An aspartate sits on a strand of the target, a putative bacterial nucleotidyltransferase, with other aspartates close by. Next to this acidic patch, aromatic and aliphatic side chains from the target's strands and helices form a largely nonpolar surface. The starting design is a helical minibinder of 73 residues that lays its second helix across both regions, while its first helix meets one of the target's helices. All structures and all shifts in binding described here come from computation, not from experiment.

Target sequence: MATETAIPGLSAELTSQLREELAKHPAISKAILFGSRAKGNFRPNSDIDLCLIAPELSFNEYLQVADAIDEILFPYSVDLILAHQVENPDVMEHIERVGVVVFQRLPNAG

Starting binder sequence: PSLAELLKDLEGLKNRKGALVARYQEAEAKLAAAGPEEREMRAFLEKIMEDAAKEIMEIMVQKMEVNRKIAAQ

Here is the predicted structure of the unmutated complex.
Amino acid sequence: MATETAIPGLSAELTSQLREELAKHPAISKAILFGSRAKGNFRPNSDIDLCLIAPELSFNEYLQVADAIDEILFPYSVDLILAHQVENPDVMEHIERVGVVVFQRLPNAG
Amino acid sequence: PSLAELLKDLEGLKNRKGALVARYQEAEAKLAAAGPEEREMRAFLEKIMEDAAKEIMEIMVQKMEVNRKIAAQ
Repeated sequence: MATETAIPGLSAELTSQLREELAKHPAISKAILFGSRAKGNFRPNSDIDLCLIAPELSFNEYLQVADAIDEILFPYSVDLILAHQVENPDVMEHIERVGVVVFQRLPNAG
Repeated sequence: PSLAELLKDLEGLKNRKGALVARYQEAEAKLAAAGPEEREMRAFLEKIMEDAAKEIMEIMVQKMEVNRKIAAQ
């Protein structure tokens, strides 16, 4: 069981539904919340900014995940970044520095 | 730039992303229908998909940058 931070401004039920969707995709090891919600300076209609750590996730699967998350969180706007598709390392350094892990698949010892 | 201008920029990026997703999905459907001997067509479609995926991720990074400016307001 991973210790995961709630998403500011989202109900526990919506947060749980989001985590359940991410868990359906074994290639997703971690999701990092960044942006204004992670910093606490968000507006009620601020985007939910998520970065997926999922080096084996295909781009087609990424699009499917993005669509499913949009449906779960409607009318919230969700921006989903796929970490291994980001070419600028400064962008990933920023996300990792300011981000908060909201989903993490526990590695198994075996 | 004003908050209204930044929100307009986000809407423009959303529209561009939607067009690229449609382009990616159309190319993927055509690739699935292409026969194995259609090597040049398959390579062309794969290139379209690869380029669209890169552009979509660039848009997501641009949205991140616009959202940072909005939060600084």

Each variant carries a single change to the binder and is compared with the reference, the best design up to that point. The starting design is the first reference.

Tyr24→Trp, in the binder's first helix, is computed to be unfavorable. The tyrosine rests against the target's Phe59 and Leu63, and tryptophan keeps these partners while also reaching the target's Asn60. The contacts do not explain the decline, but they show that a larger ring touching more of the target need not improve a design.

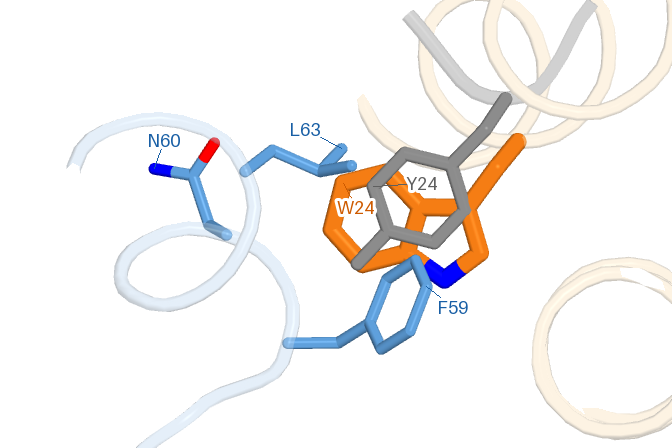
Binder Tyr24→Trp beside target Phe59, Asn60 and Leu63, with the old side chain in gray, the new one in orange and the target's residues in blue. The close-ups each come from a single predicted structure, whose polar contacts are dashed; a bond that most other predictions lack is treated as absent in the text.

Leu3→Thr, near the binder's N-terminus, is computed to be neutral. Leucine leans on the target's Arg43, whereas the shorter threonine has no lasting partner. The binder's Val21 also leaves the target's Leu63. Both contacts appear dispensable, though nothing is gained by losing them, and the reference stays.

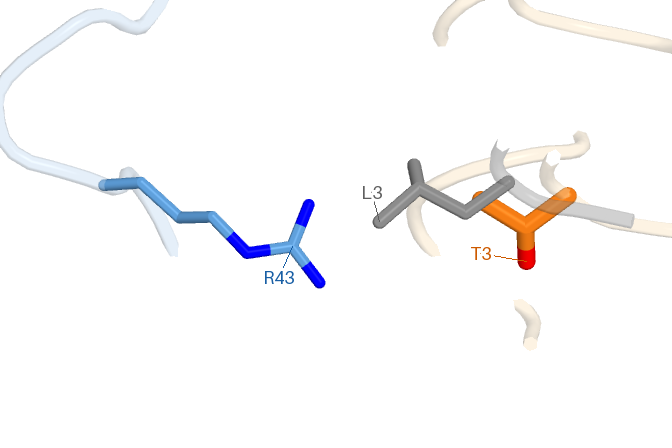
Binder Leu3→Thr, shown with target Arg43.

Lys54→Ala, in the second helix, gives a poorer predicted binder. Lysine only grazes the target's Glu87, and alanine makes no stable contact. So faint a touch is a thin explanation, but opposite charges attract at a distance, and the lysine may help by offsetting the glutamate's charge.

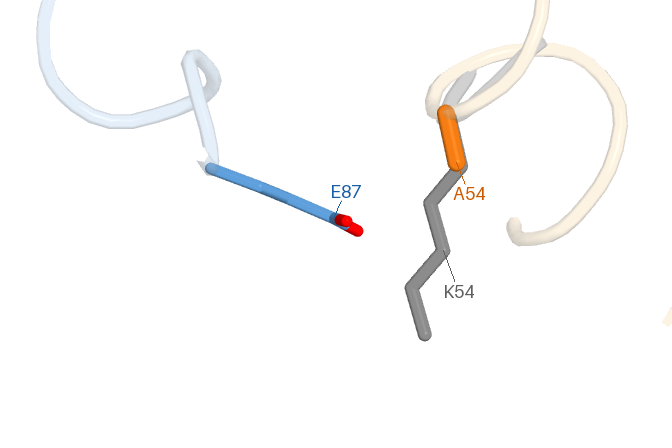
Binder Lys54→Ala, shown with target Glu87.

The charge reversal Glu28→Lys, in the first helix, is computed to be unfavorable. Both side chains hydrogen-bond to the target's Asn60, whose amide can donate or accept, and lysine also lies against it. Elsewhere, the binder's Leu3 and Val21 lose their contacts. The same losses cost nothing in the Leu3→Thr variant, so the cause remains unclear.

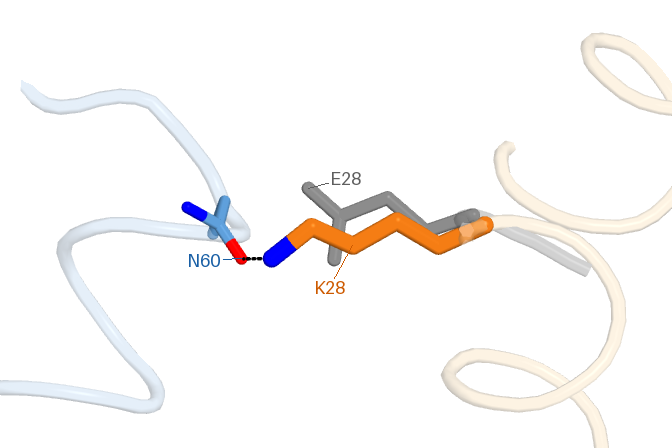
Binder Glu28→Lys, shown with target Asn60.

With Arg68→Pro, late in the second helix, the design becomes a far poorer predicted binder. Arginine lies along the target's His94, a contact that proline lacks, and the binder's Leu3 parts from the target's Arg43. The larger problem is probably the backbone. Proline has no amide hydrogen for helical hydrogen bonding and may distort the stretch that faces the aspartates.

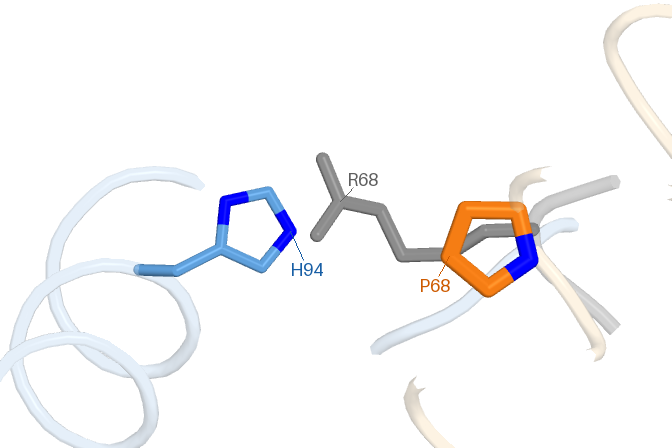
Binder Arg68→Pro, shown with target His94.

Asn67→Gln, one position earlier, is computed to be strongly unfavorable. Asparagine hydrogen-bonds to the target's Asp47 and Asp79, but with glutamine the complex can no longer be modelled with confidence. The extra methylene may put the neutral amide out of register with these carboxylates. A chemically conservative change can be costly where geometry matters.

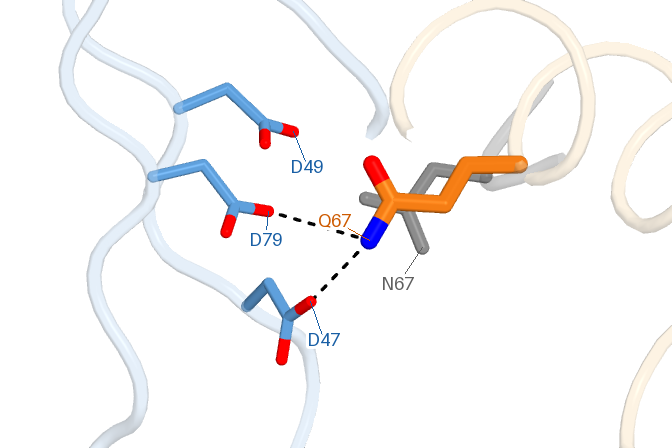
Binder Asn67→Gln, shown with target Asp47, Asp49 and Asp79.

Asn67→Lys yields a better predicted binder. In place of asparagine's hydrogen bonds, lysine forms salt bridges with the target's Asp47 and Asp79 and extends them to Asp49. Length alone is therefore unlikely to be glutamine's problem. A flexible chain ending in a positive charge seems well suited to clustered carboxylates, which a neutral amide cannot compensate. The binder's Leu3 loses touch with the target's Arg43, but the variant still becomes the reference, and Lys67 is carried forward.

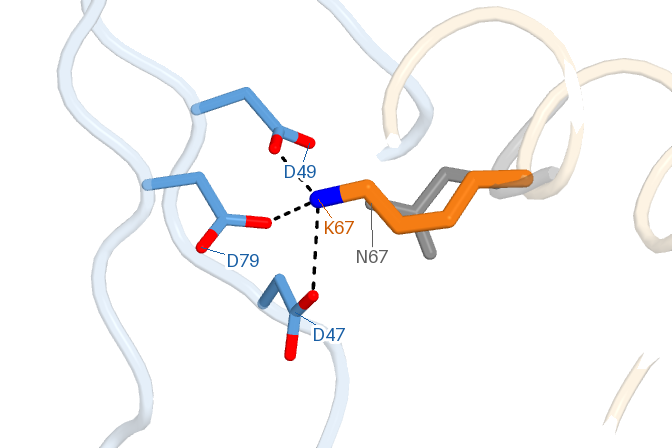
Binder Asn67→Lys, shown with target Asp47, Asp49 and Asp79.

For Met64→Val, a turn back along the second helix, the computed effect is strongly unfavorable. Methionine reaches the target's Phe34, Val91 and Ile95. Valine keeps Phe34 and picks up Ile81 but gives up Val91 and Ile95, and the binder's Val61 comes away from Val91 too. A new hydrogen bond from the binder's Tyr24 to the target's Asn60 does not make up for this. The short, branched side chain probably cannot span this nonpolar hollow, and it is also less suited to a helix.

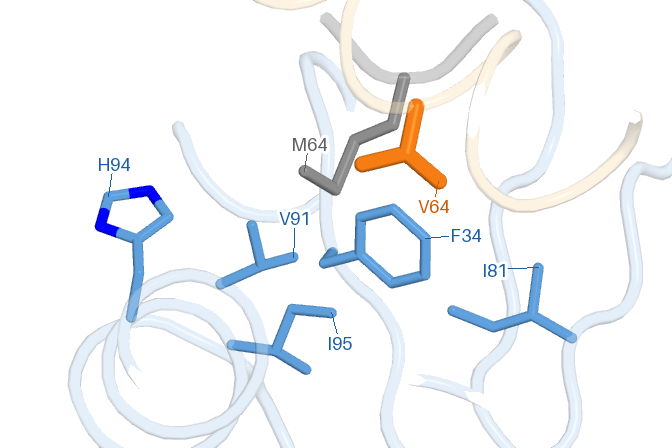
Binder Met64→Val, shown with target Phe34, Ile81, Val91, His94 and Ile95.

Gln25→Lys, in the first helix, leaves predicted binding about where it was. Glutamine just brushes the target's Leu63, while lysine forms a salt bridge with the target's Asp67. An ion pair at the rim, where water competes for both charges, may be worth little, and the change is not kept.

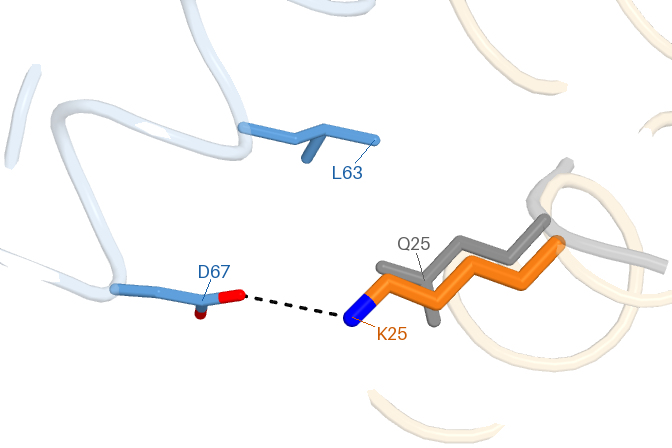
Binder Gln25→Lys, shown with target Leu63 and Asp67.

Tyr24→Trp, now made alongside Lys67, is computed to be unfavorable. In this reference the tyrosine touches the target's Phe59, Asn60 and Leu63 and hydrogen-bonds to the backbone of Asn60. Tryptophan meets the same residues without that bond, and the binder's Glu28 loses its own hydrogen bond to Asn60. These losses may contribute, though they cannot account for the earlier result with tryptophan.

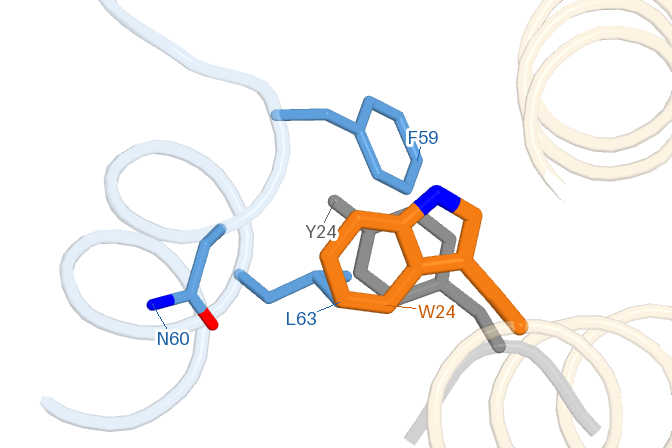
Binder Tyr24→Trp in the Lys67 background, shown with target Phe59, Asn60 and Leu63.

Met57→Ala, in the second helix, makes a much poorer predicted binder. Methionine nestles among the target's Tyr62, Ile81, Leu82 and Gln85, and once it is trimmed to a methyl group, no reliable binding arrangement emerges. It probably serves as a hydrophobic anchor, filling a space that alanine would leave empty.

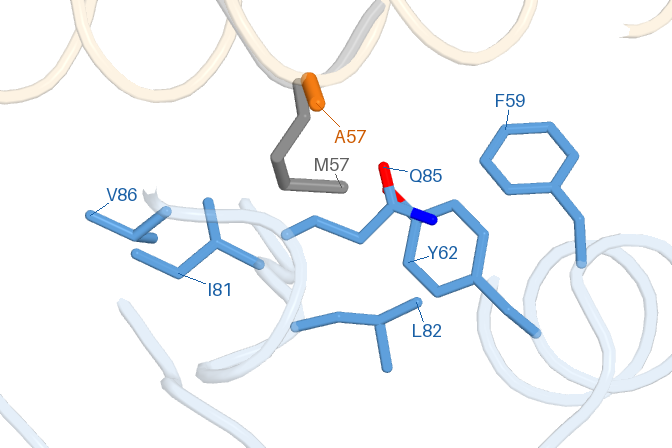
Binder Met57→Ala, shown with target Phe59, Tyr62, Ile81, Leu82, Gln85 and Val86.

Tyr24→Lys is computed to be highly unfavorable. The tyrosine covers the target's Phe59 and Leu63 and bonds to the backbone of Asn60, whereas the lysine variant has no trustworthy placement on the target. Tryptophan at least preserves the complex, which suggests that this surface calls for a broad ring and is poorly served by a thin, charged chain.

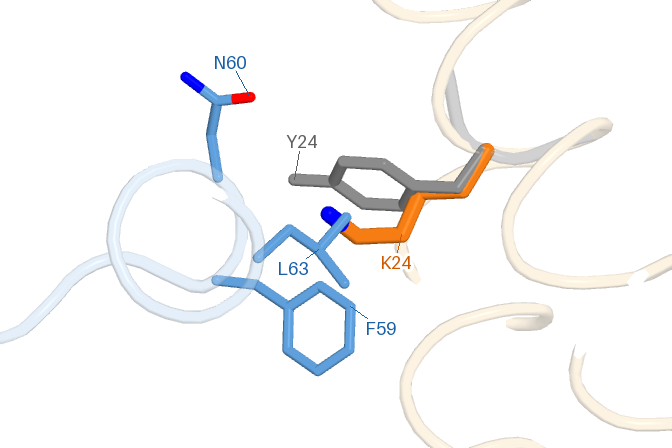
Binder Tyr24→Lys, with the variant laid onto the earlier design's pose, beside target Phe59, Asn60 and Leu63.

The Met57→Tyr variant is a poorer predicted binder. Tyrosine retains methionine's contacts with the target's Tyr62, Leu82 and Gln85 but trades Ile81 for Phe59. Farther along the helix, the binder's Val61 loses the target's Val91, and the binder's Met64 loses the target's Ile95. The rigid ring may sit less deeply and nudge the helix away. Read together with alanine, this suggests that the site needs filling, preferably by a side chain that can bend to fit.

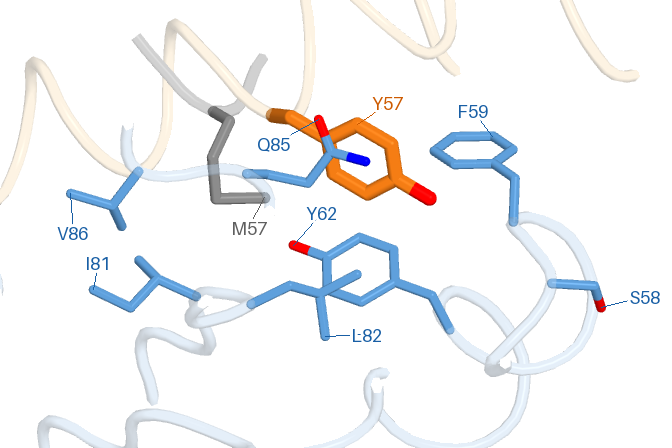
Binder Met57→Tyr, shown with target residues including Phe59, Tyr62, Ile81, Leu82 and Gln85.

Computation finds Lys67→Val strongly unfavorable. The lysine's salt bridges to the target's Asp47, Asp49 and Asp79 are impossible for valine, and the binder no longer settles into a dependable position. Valine offers neither a charge nor a hydrogen-bonding side chain, and it may shield the carboxylates from water without giving them a partner.

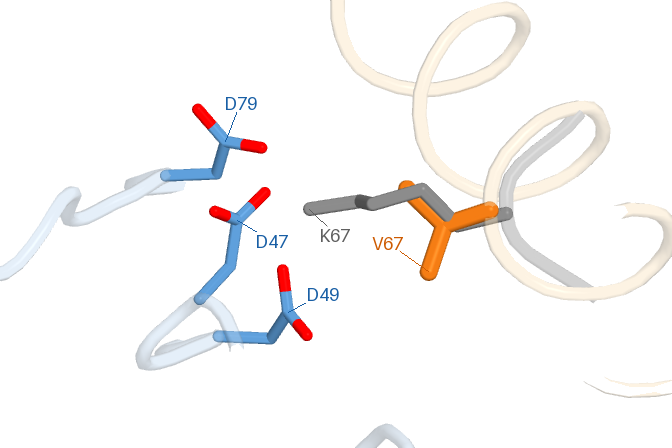
Binder Lys67→Val, with the variant laid onto the earlier design's pose, beside target Asp47, Asp49 and Asp79.

Met60→Lys, in the second helix, produces a far poorer predicted binder. The methionine rests against the target's Asp79, so a positive charge might look like a natural match, yet the modelled complex becomes unreliable. The target's Tyr62, Leu80 and Ile81 are also close. This position probably lies on the nonpolar side of the boundary, where burying a charge is costly.

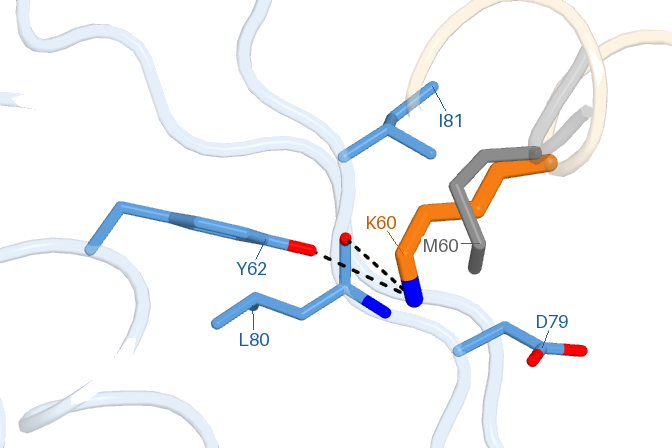
Binder Met60→Lys, shown with target Tyr62, Asp79, Leu80 and Ile81.

Met60→Leu is computed to be favorable. Leucine stays against the target's Asp79 and adds a contact with Ile81. Its compact, branched shape may fit this strand more snugly, and it suits a helix well. The binder's Glu28 loses its hydrogen bond to the target's Asn60, and the binder's Arg68 leaves the target's His94, which supports the idea that proline's cost at position 68 lies mainly in the backbone. The design with Leu60 and Lys67 becomes the reference.

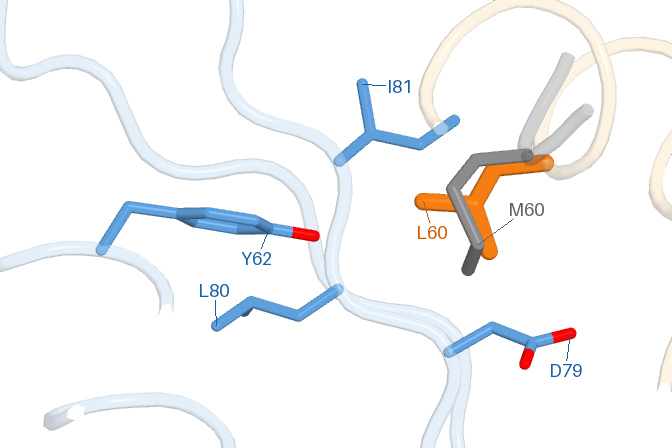
Binder Met60→Leu, shown with target Tyr62, Asp79, Leu80 and Ile81.

Leu60→Arg results in a much poorer predicted binder. Where leucine fits against the target's Asp79 and Ile81, arginine leaves the complex without a well-defined arrangement. It echoes lysine at this position and strengthens the inference that a nonpolar side chain belongs here, despite the neighboring acid.

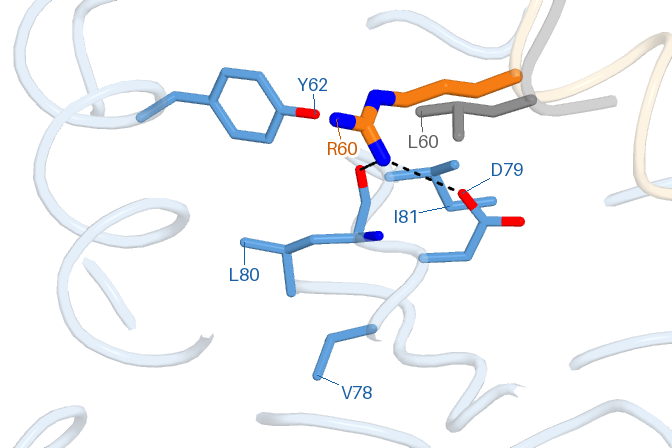
Binder Leu60→Arg, shown with target Tyr62, Val78, Asp79, Leu80 and Ile81.

Lys63→Arg, a turn farther along the second helix, is a better predicted binder. Lysine lies against the target's Asp79 and forms a salt bridge with it, while arginine pairs with both Asp79 and Asp47. The charge is the same, so the gain likely comes from the longer reach and the broad guanidinium group, which can engage neighboring carboxylates together. Arg63 joins Leu60 and Lys67 in the new reference.

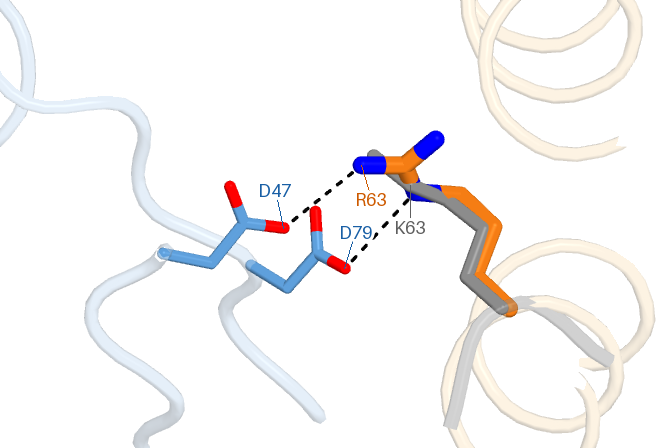
Binder Lys63→Arg, shown with target Asp47 and Asp79.

In this background, Tyr24→Trp is computed to be essentially neutral. Tyrosine touches the target's Phe59 and Leu63, and tryptophan adds the target's Asn60, just as in the starting design. The contacts do not reveal why the penalty has disappeared. The effect of a change can evidently depend on the rest of the sequence, but tryptophan brings no advantage in any background tried, and tyrosine stays.

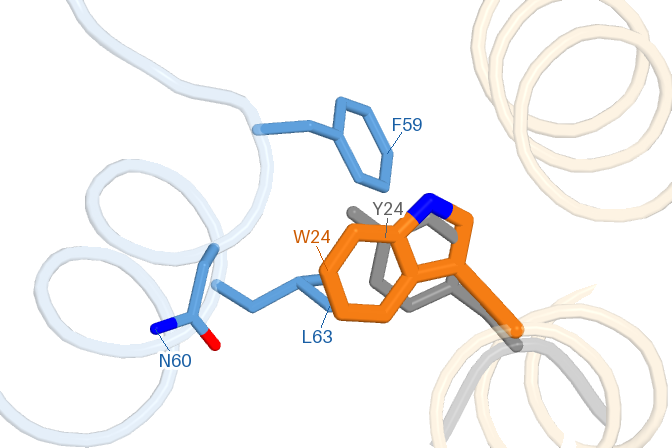
Binder Tyr24→Trp in the Leu60, Arg63 and Lys67 background, shown with target Phe59, Asn60 and Leu63.

The best design overall combines Met60→Leu + Lys63→Arg + Asn67→Lys, all on the target-facing side of the second helix. It is a far better predicted binder than the starting design, and its interface is modelled with confidence.

Final binder sequence: PSLAELLKDLEGLKNRKGALVARYQEAEAKLAAAGPEEREMRAFLEKIMEDAAKEIMEILVQRMEVKRKIAAQ

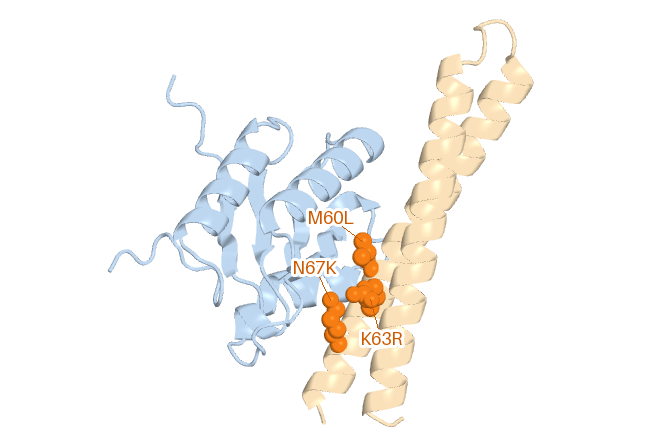
The whole final complex, with the target in pale blue, the binder in pale orange and the side chains that differ from the start as orange spheres.

For this target, the predictions favor a helix that presents positive charge to the aspartates and nonpolar side chains to the surface beside them. Arginine at binder position 63 and lysine at 67 together serve the target's Asp47, Asp49 and Asp79. Next to them, the preferred binder residues are leucine at 60, against the target's Asp79 and Ile81, and long, flexible methionines at 57 and 64. The first methionine settles among the target's Phe59, Tyr62, Ile81, Leu82 and Gln85, and the second reaches the target's Phe34 and Val91. On the binder's first helix, position 24 needs an aromatic ring over the target's Phe59 and Leu63, with tyrosine the most dependable choice tried. The binder's Lys54 and Glu28 are also worth keeping, though the reasons are less clear.

The predictions disfavor a positive charge at binder positions 24, 28 or 60, glutamine or valine at 67, a shortened side chain at 57 or 64, a rigid ring at 57, and proline at 68. Changes at the margins, at binder positions 3 and 25, make little computed difference. The final model also leaves the binder's Glu58 near the like-charged Glu87 of the target, a possible repulsion that no variant tests.